Researcher: The target is a DUF3303 domain-containing protein from Candidatus Thorarchaeota: MKYIMFWEYDFEDHARVIAKLKQFRESIKKEPEKFPKFISKNYAMLEGPRGFQLLETENEDHLANFVLHYQPEVSFDFQPIMEVKKSLELMDRMKK

The starting nanobody, numbered sequentially, is: DVQLVESGGGLVQPGGSLRLSCAASGRIFSSNLLGWFRQAPGKEREFIGAIRWGSGKEYYALSEKGRFTISRDNSKNTLYLQMNSLRPEDTAVYYCAALSLYLSGRVNRWYWGQGTLVTVSS

Folding the sequences together gives this model.
Amino acid sequence: MKYIMFWEYDFEDHARVIAKLKQFRESIKKEPEKFPKFISKNYAMLEGPRGFQLLETENEDHLANFVLHYQPEVSFDFQPIMEVKKSLELMDRMKK
Amino acid sequence: DVQLVESGGGLVQPGGSLRLSCAASGRIFSSNLLGWFRQAPGKEREFIGAIRWGSGKEYYALSEKGRFTISRDNSKNTLYLQMNSLRPEDTAVYYCAALSLYLSGRVNRWYWGQGTLVTVSS
Repeated sequence: MKYIMFWEYDFEDHARVIAKLKQFRESIKKEPEKFPKFISKNYAMLEGPRGFQLLETENEDHLANFVLHYQPEVSFDFQPIMEVKKSLELMDRMKK
Repeated sequence: DVQLVESGGGLVQPGGSLRLSCAASGRIFSSNLLGWFRQAPGKEREFIGAIRWGSGKEYYALSEKGRFTISRDNSKNTLYLQMNSLRPEDTAVYYCAALSLYLSGRVNRWYWGQGTLVTVSS
């Protein structure tokens, strides 16, 4: 399943969130199997600190491990996504 | 809605052990994560660990070094934190918390208990 992940934190938490990002970079090198595949660059909104990144996983533990690392500072919202072409193909099959 | 009430805090000597309890009431779904946080005086609240209510899968903070163990008793709707080899640095208010987490959908805010104070001092 592919997701768009929105993330957000309060600016007063910025230094702690950056420290957790550095820890996460080390952890994913050592144990990549614990985390989802990140399938896009991470984009920050111009009004921050908030942004989004695309990811892919079939394992809820990947999301739990990732989300829990950033708690309580970072809020996340995951929405399932698919390519528009695939969505249209599914709609065509349902009409038949 | 879920309500969470912590108990079992108190004064303990360095090197000692303590078990915290969190009585949960209201709707708790099998997909919920229930967990523990702590906040030392003048510091930010930090994650300790969580358990997936249905499966019993445990998740610990990356910094956790194996002194703390999370467990649950579904028949009593109770979450536990076993703390061993306690140090003065473990002095904090310990919070029970609940979160909904799915493979898809929103990961929302934690629901918090009121906290229980643990003091580690000789």

Modeller: All structures and binding outcomes here are computed predictions, not measurements.

Researcher: Does the binder improve with Lys57→Arg, Leu103→Trp and Ser104→Trp?

Modeller: No, predicted binding is about the same, so the starting design remains the current lead. In CDR2, Arg57 adds a salt bridge to target Asp61. In CDR3, two marginal contacts grow: Trp103 rests against target Tyr3, Glu60, Leu63 and Ala64, and Trp104 against target Pro80. These gains don't explain the flat result.

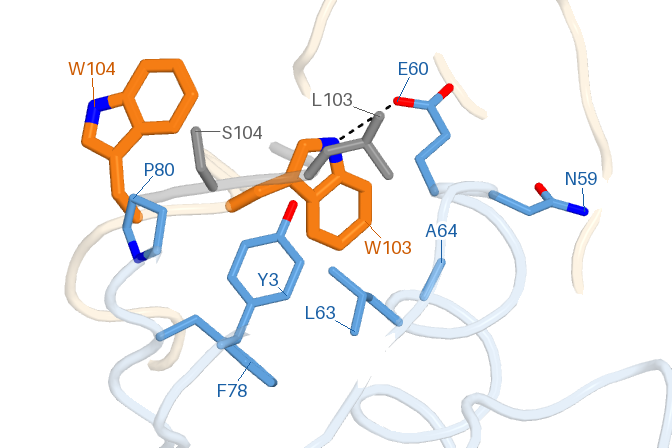
Leu103→Trp and Ser104→Trp (old side chains gray, new orange) near target Tyr3, Leu63 and Pro80 (blue). In every panel, a dashed line is a polar contact in that particular model; the description keeps to bonds found in a majority of the models.

Researcher: Might the Leu103→Asp, Ser104→Asp and Gly105→Gln variant bind more poorly?

Modeller: Yes, poorer binding is expected, with no reliable pose. The target's acidic residues may repel the aspartates, and replacing glycine could strain its backbone hydrogen bond to target Phe78.

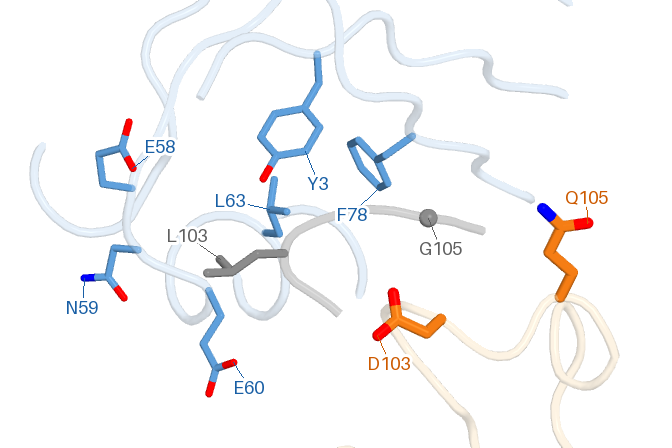
Leu103→Asp and Gly105→Gln, overlaid on the earlier pose, near target Glu60 and Phe78.

Researcher: What does Leu103→Ser alone do to affinity?

Modeller: It lowers predicted affinity and leaves the binder's placement uncertain. The leucine only grazes target Tyr3 and Leu63, so its contacts hardly explain the loss.

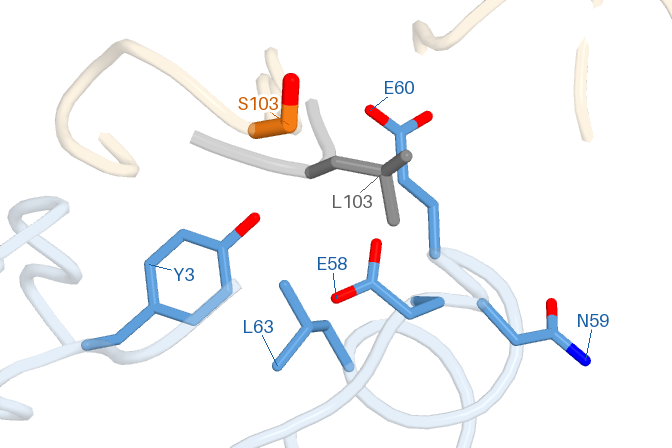
Leu103→Ser near target Tyr3 and Leu63.

Researcher: Do Leu103→His and Arg106→Asn make a better or a worse binder?

Modeller: A worse one, by prediction, without a dependable pose. Both original residues make only glancing contact, Arg106 with target Asp77. Losing positive charge near that acid may contribute.

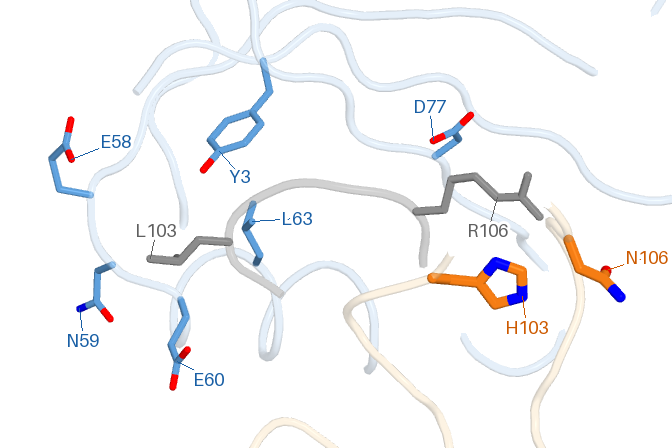
Leu103→His and Arg106→Asn, overlaid on the earlier pose, near target Leu63 and Asp77.

Researcher: What do Leu99→Val, Leu103→Ser and Val107→Pro do to binding?

Modeller: They strengthen predicted binding, and this variant becomes the current lead. Where Val107 hardly reaches the target's strands, Pro107 lies against their Phe6, Glu8, Ser75, Phe76 and Asp77. Ser103 hydrogen-bonds to target Asp77, and Val99 brushes target Val67. Since serine alone hurts, its effect apparently depends on its neighbours; proline's rigid ring may help position the loop.

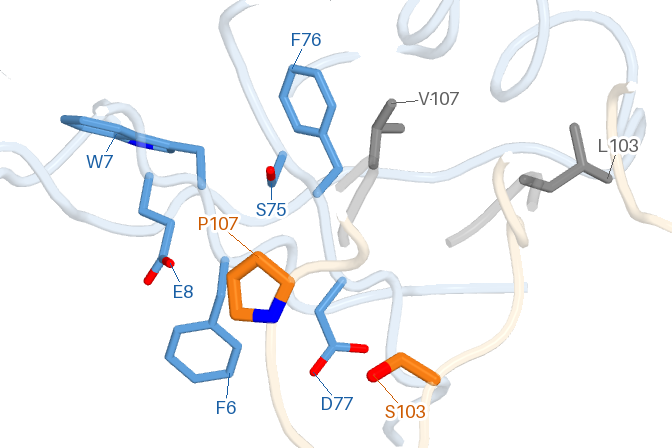
Val107→Pro and Leu103→Ser, with the old binder overlaid on the new pose, near target Phe6, Phe76 and Asp77.

Researcher: Rate Arg106→Ala with Pro107→Arg.

Modeller: Neutral, the predictions suggest, so neither is kept. Arg107 gives up proline's aromatic contacts for salt bridges to target Glu8 and Asp10, while position 106 loses its backbone hydrogen bond to target Asp77. Gains and losses may cancel.

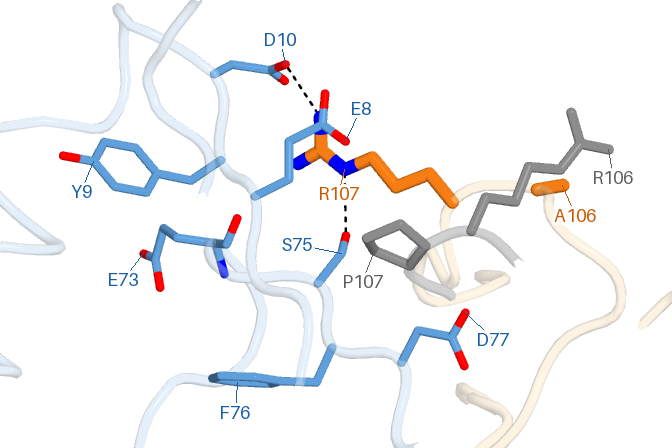
Pro107→Arg and Arg106→Ala near target Glu8, Asp10 and Asp77.

Researcher: Do Asn32→Asp and Leu101→Tyr improve binding?

Modeller: Yes, modelled binding improves, and both join the current lead. Leu101 touches only target Ala64 and Val67. Tyr101 spans the target's helix at Leu63 and Val67 and its strand at Phe76 and Phe78, pairing backbones with Phe78. An aromatic ring plausibly suits this hydrophobic patch. Position 32, in CDR1, makes no lasting contact either way, though it could contribute indirectly.

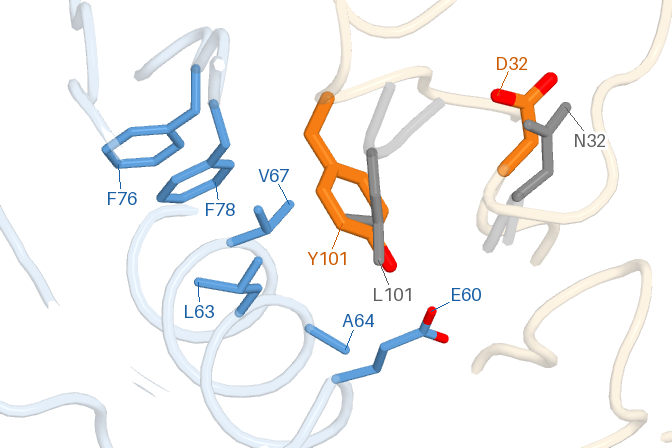
Leu101→Tyr and Asn32→Asp with target Leu63, Val67, Phe76 and Phe78.

Researcher: Might Lys57→Ala with Tyr102→Ala weaken binding?

Modeller: Yes, far poorer binding is expected, and no clear pose emerges. Alanine cannot supply lysine's salt bridge to target Asp61 or tyrosine's broad contact with target Leu63 and Phe78. Either loss could be responsible.

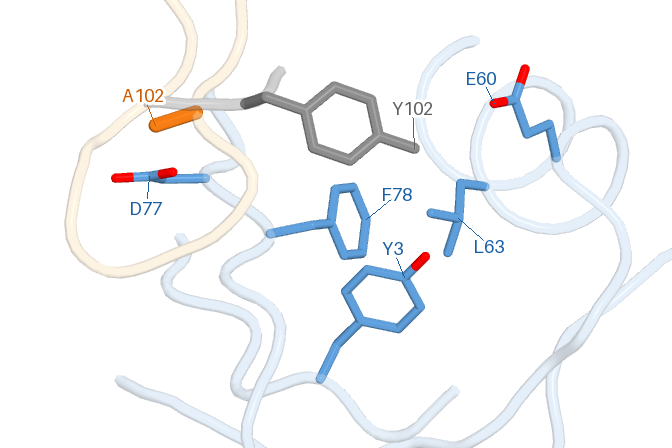
Tyr102→Ala, overlaid on the earlier pose, near target Leu63 and Phe78.

Researcher: What do Ser100→Val, Tyr101→Ile and Ser103→Glu do to affinity?

Modeller: They lower predicted affinity sharply, leaving no trustworthy pose. Ser100 has little contact to lose, but isoleucine removes the ring from the hydrophobic patch, and glutamate may repel target Asp77, serine's hydrogen-bond partner.

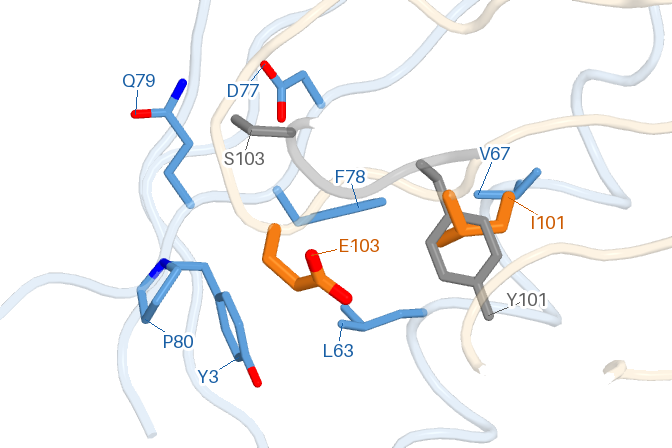
Tyr101→Ile and Ser103→Glu, overlaid on the earlier pose, near target Val67, Asp77 and Phe78.

Researcher: Does Arg52→Leu make the binder better or worse?

Modeller: Far better in the predictions, and it enters the current lead. This CDR2 arginine forms salt bridges with target Glu60 and Asp61, whereas leucine simply rests against Glu60. Meanwhile, binder Tyr102 gains a hydrogen bond to target Tyr3, and binder Ser103 trades its side-chain bond to target Asp77 for backbone pairing with target Phe78. A smaller nonpolar residue may let CDR3 settle more favorably, outweighing the lost charge pairs.

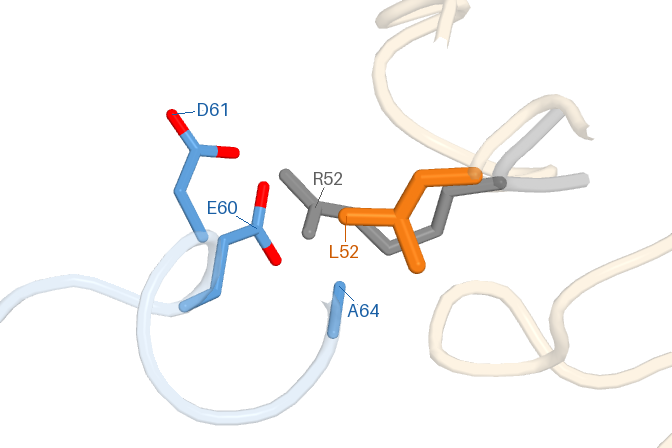
Arg52→Leu near target Glu60, Asp61 and Ala64.

Researcher: What do Ser103→Phe, Arg109→Gln and Trp110→Phe do to binding?

Modeller: They greatly weaken predicted binding, and the pose becomes uncertain. Glutamine cannot keep arginine's salt bridge to target Asp10, and Phe110 offers less surface than tryptophan for target Leu68, Gln71 and Pro72. Phe103 might also crowd the target's strand.

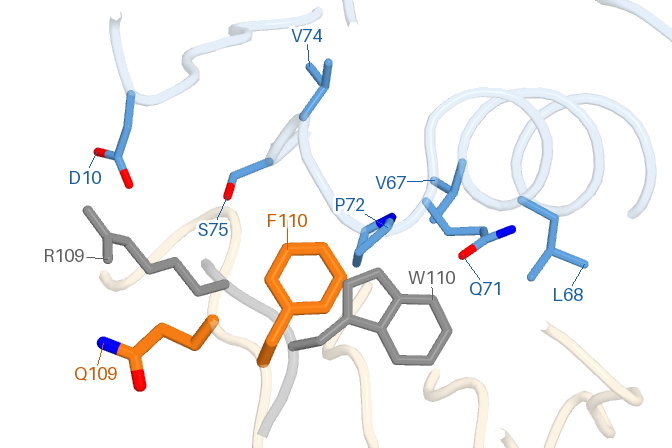
Trp110→Phe and Arg109→Gln, overlaid on the earlier pose, near target Asp10, Leu68 and Gln71.

Researcher: Rate Tyr102→Arg, Ser104→Asn and Gly105→Leu together.

Modeller: Very harmful, according to the predictions. Arg102 only skims the target, losing tyrosine's hydrogen bond to target Tyr3 and its packing against target Tyr3, Leu63 and Pro80. Binder positions 103 through 106 all lose backbone hydrogen bonds to target Asp77, suggesting that the loop no longer cups that carboxylate.

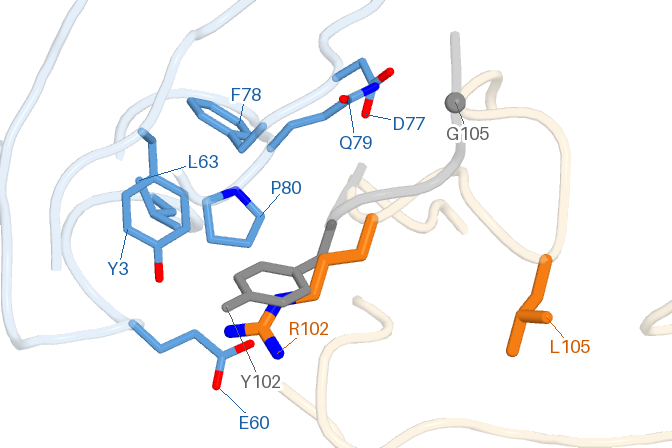
Tyr102→Arg and Gly105→Leu near target Tyr3, Asp77 and Pro80.

Researcher: Do Tyr101→Leu, Asn108→Ser and Arg109→Lys improve binding?

Modeller: No, predicted binding is far worse. Leu101 touches the target's helix but loses its strand residues Phe76 and Phe78. Lys109 keeps the positive charge yet drops the salt bridge to target Asp10. Ser108's added backbone bond to target Phe76 apparently cannot compensate.

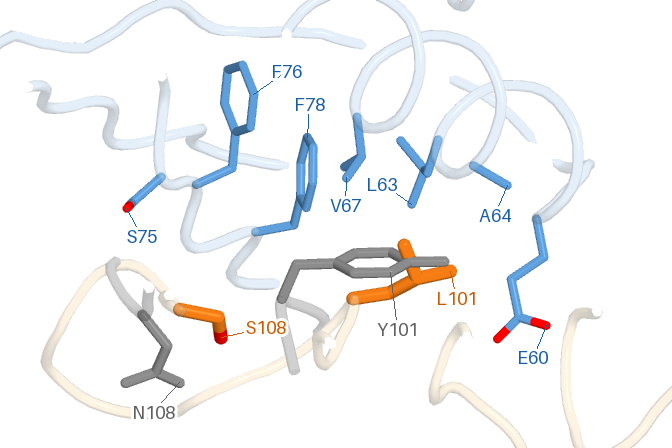
Tyr101→Leu and Asn108→Ser near target Leu63, Ser75, Phe76 and Phe78.

Researcher: Might the Ser100→Asn and Tyr101→Leu variant bind more poorly?

Modeller: Yes, much poorer binding is expected. Position 100 loses only a faint contact with target Phe76, but Leu101 again misses the strand. Binder Ser103 also loses its backbone bonds to target Asp77 and Phe78, so the disturbance seems to spread along CDR3.

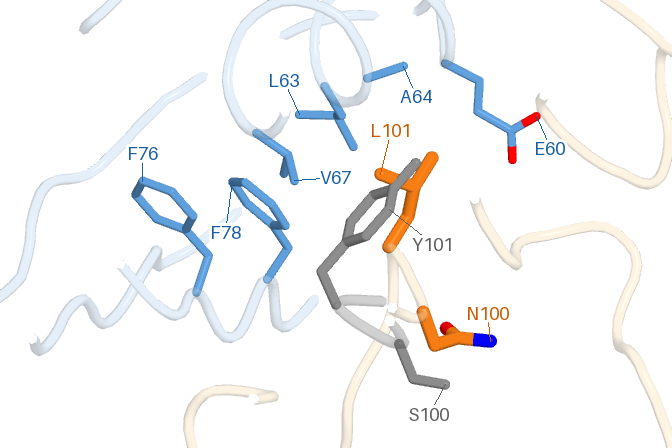
Tyr101→Leu and Ser100→Asn near target Val67, Phe76 and Phe78.

Researcher: What do Asp32→Thr, Tyr101→Leu and Ser104→Gly do to affinity?

Modeller: They lower computed affinity steeply. Position 32 still has no stable contact, and Gly104 retains the backbone bond to target Asp77, while Leu101 once more reaches only the helix. This recurring pattern implicates the loss of tyrosine, although no variant isolates it.

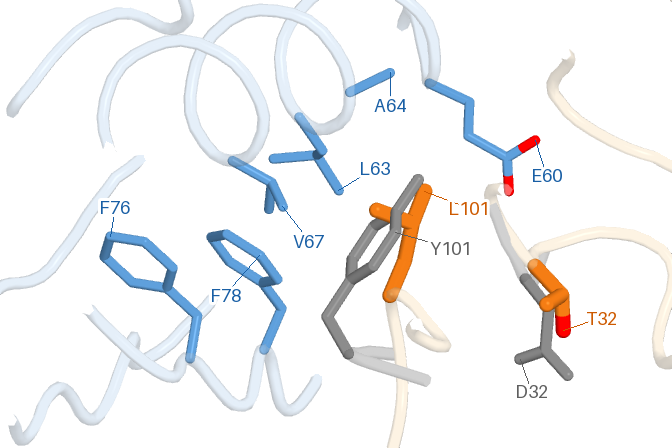
Tyr101→Leu and Asp32→Thr with target Glu60, Leu63 and Val67.

Researcher: Do Leu33→Trp and Ser104→Tyr give a better or a worse binder?

Modeller: A far worse one is predicted, with no settled pose. Leu33, in CDR1, sits against target Ala64, Val67 and Leu68, and Ser104 belongs to the turn around target Asp77. Either site may lack room for a large ring.

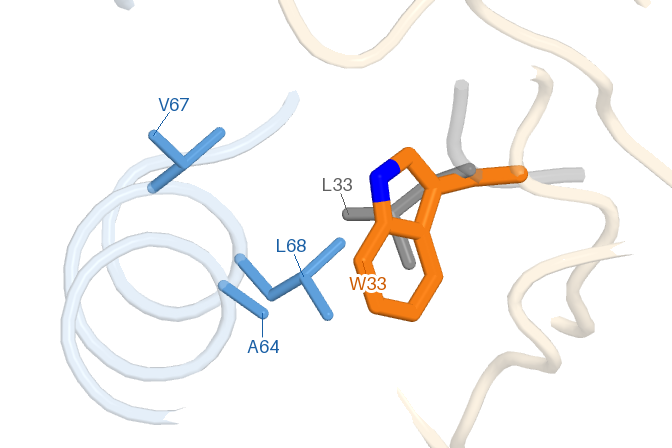
Leu33→Trp, overlaid on the earlier pose, near target Ala64, Val67 and Leu68.

Researcher: What do Leu52→His and Tyr101→Trp do to binding?

Modeller: They weaken modelled binding severely. His52 replaces packing against target Glu60 with a hydrogen bond. Trp101 keeps the backbone bond to target Phe78 but loses target Phe76, and binder Tyr102 loses its bond to target Tyr3. Polarity at 52 or bulk at 101 could be the cause.

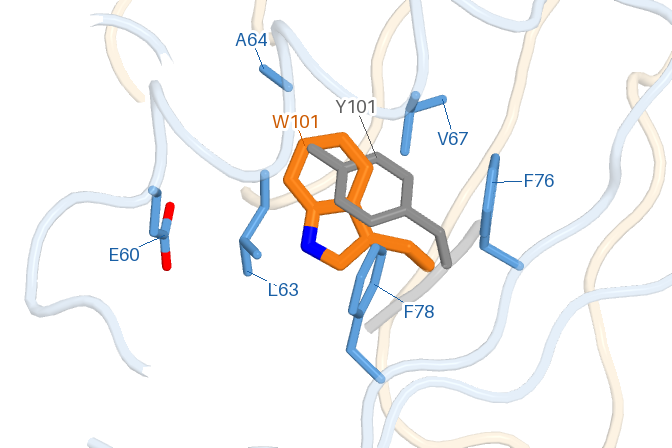
Tyr101→Trp near target Leu63, Val67, Phe76 and Phe78.

Researcher: Which design is best overall?

Modeller: The current lead, carrying Asn32→Asp, Arg52→Leu, Leu99→Val, Leu101→Tyr, Leu103→Ser and Val107→Pro, is predicted to bind far better than the start: DVQLVESGGGLVQPGGSLRLSCAASGRIFSSDLLGWFRQAPGKEREFIGAILWGSGKEYYALSEKGRFTISRDNSKNTLYLQMNSLRPEDTAVYYCAAVSYYSSGRPNRWYWGQGTLVTVSS

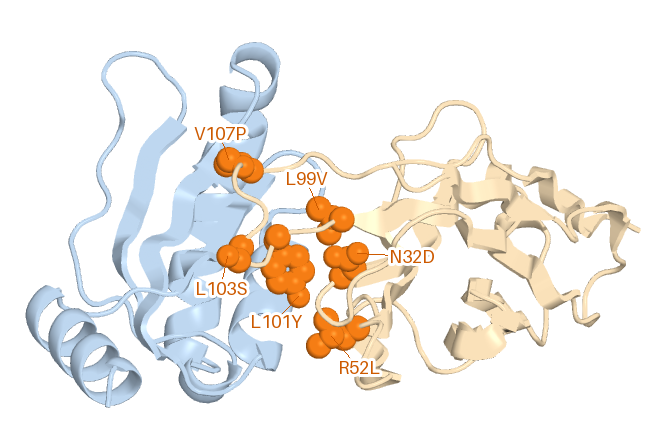
The final complex, target pale blue and binder pale orange, with changed side chains as orange spheres.

Researcher: What does this target want from a binder?

Modeller: The predictions favor a CDR3 that grips both helix and strand: Tyr101 across the target's hydrophobic patch, Tyr102 against target Tyr3, and small residues at 103 to 105 whose backbone surrounds target Asp77. Pro107 covers the strands, though arginine there, paired with Ala106, does comparably. Arg109 pairs with target Asp10, and Trp110 covers target Leu68, Gln71 and Pro72.

Along the target's helix, the predictions favor medium-sized nonpolar side chains at binder positions 33 and 52, with binder Lys57 and Tyr59 meeting target Asp61. Only Leu52's benefit is shown in isolation. The computed outcomes argue against replacing either CDR3 tyrosine at 101 or 102, putting an acid at 103, crowding the turn around target Asp77, or assuming that more salt bridges mean tighter predicted binding.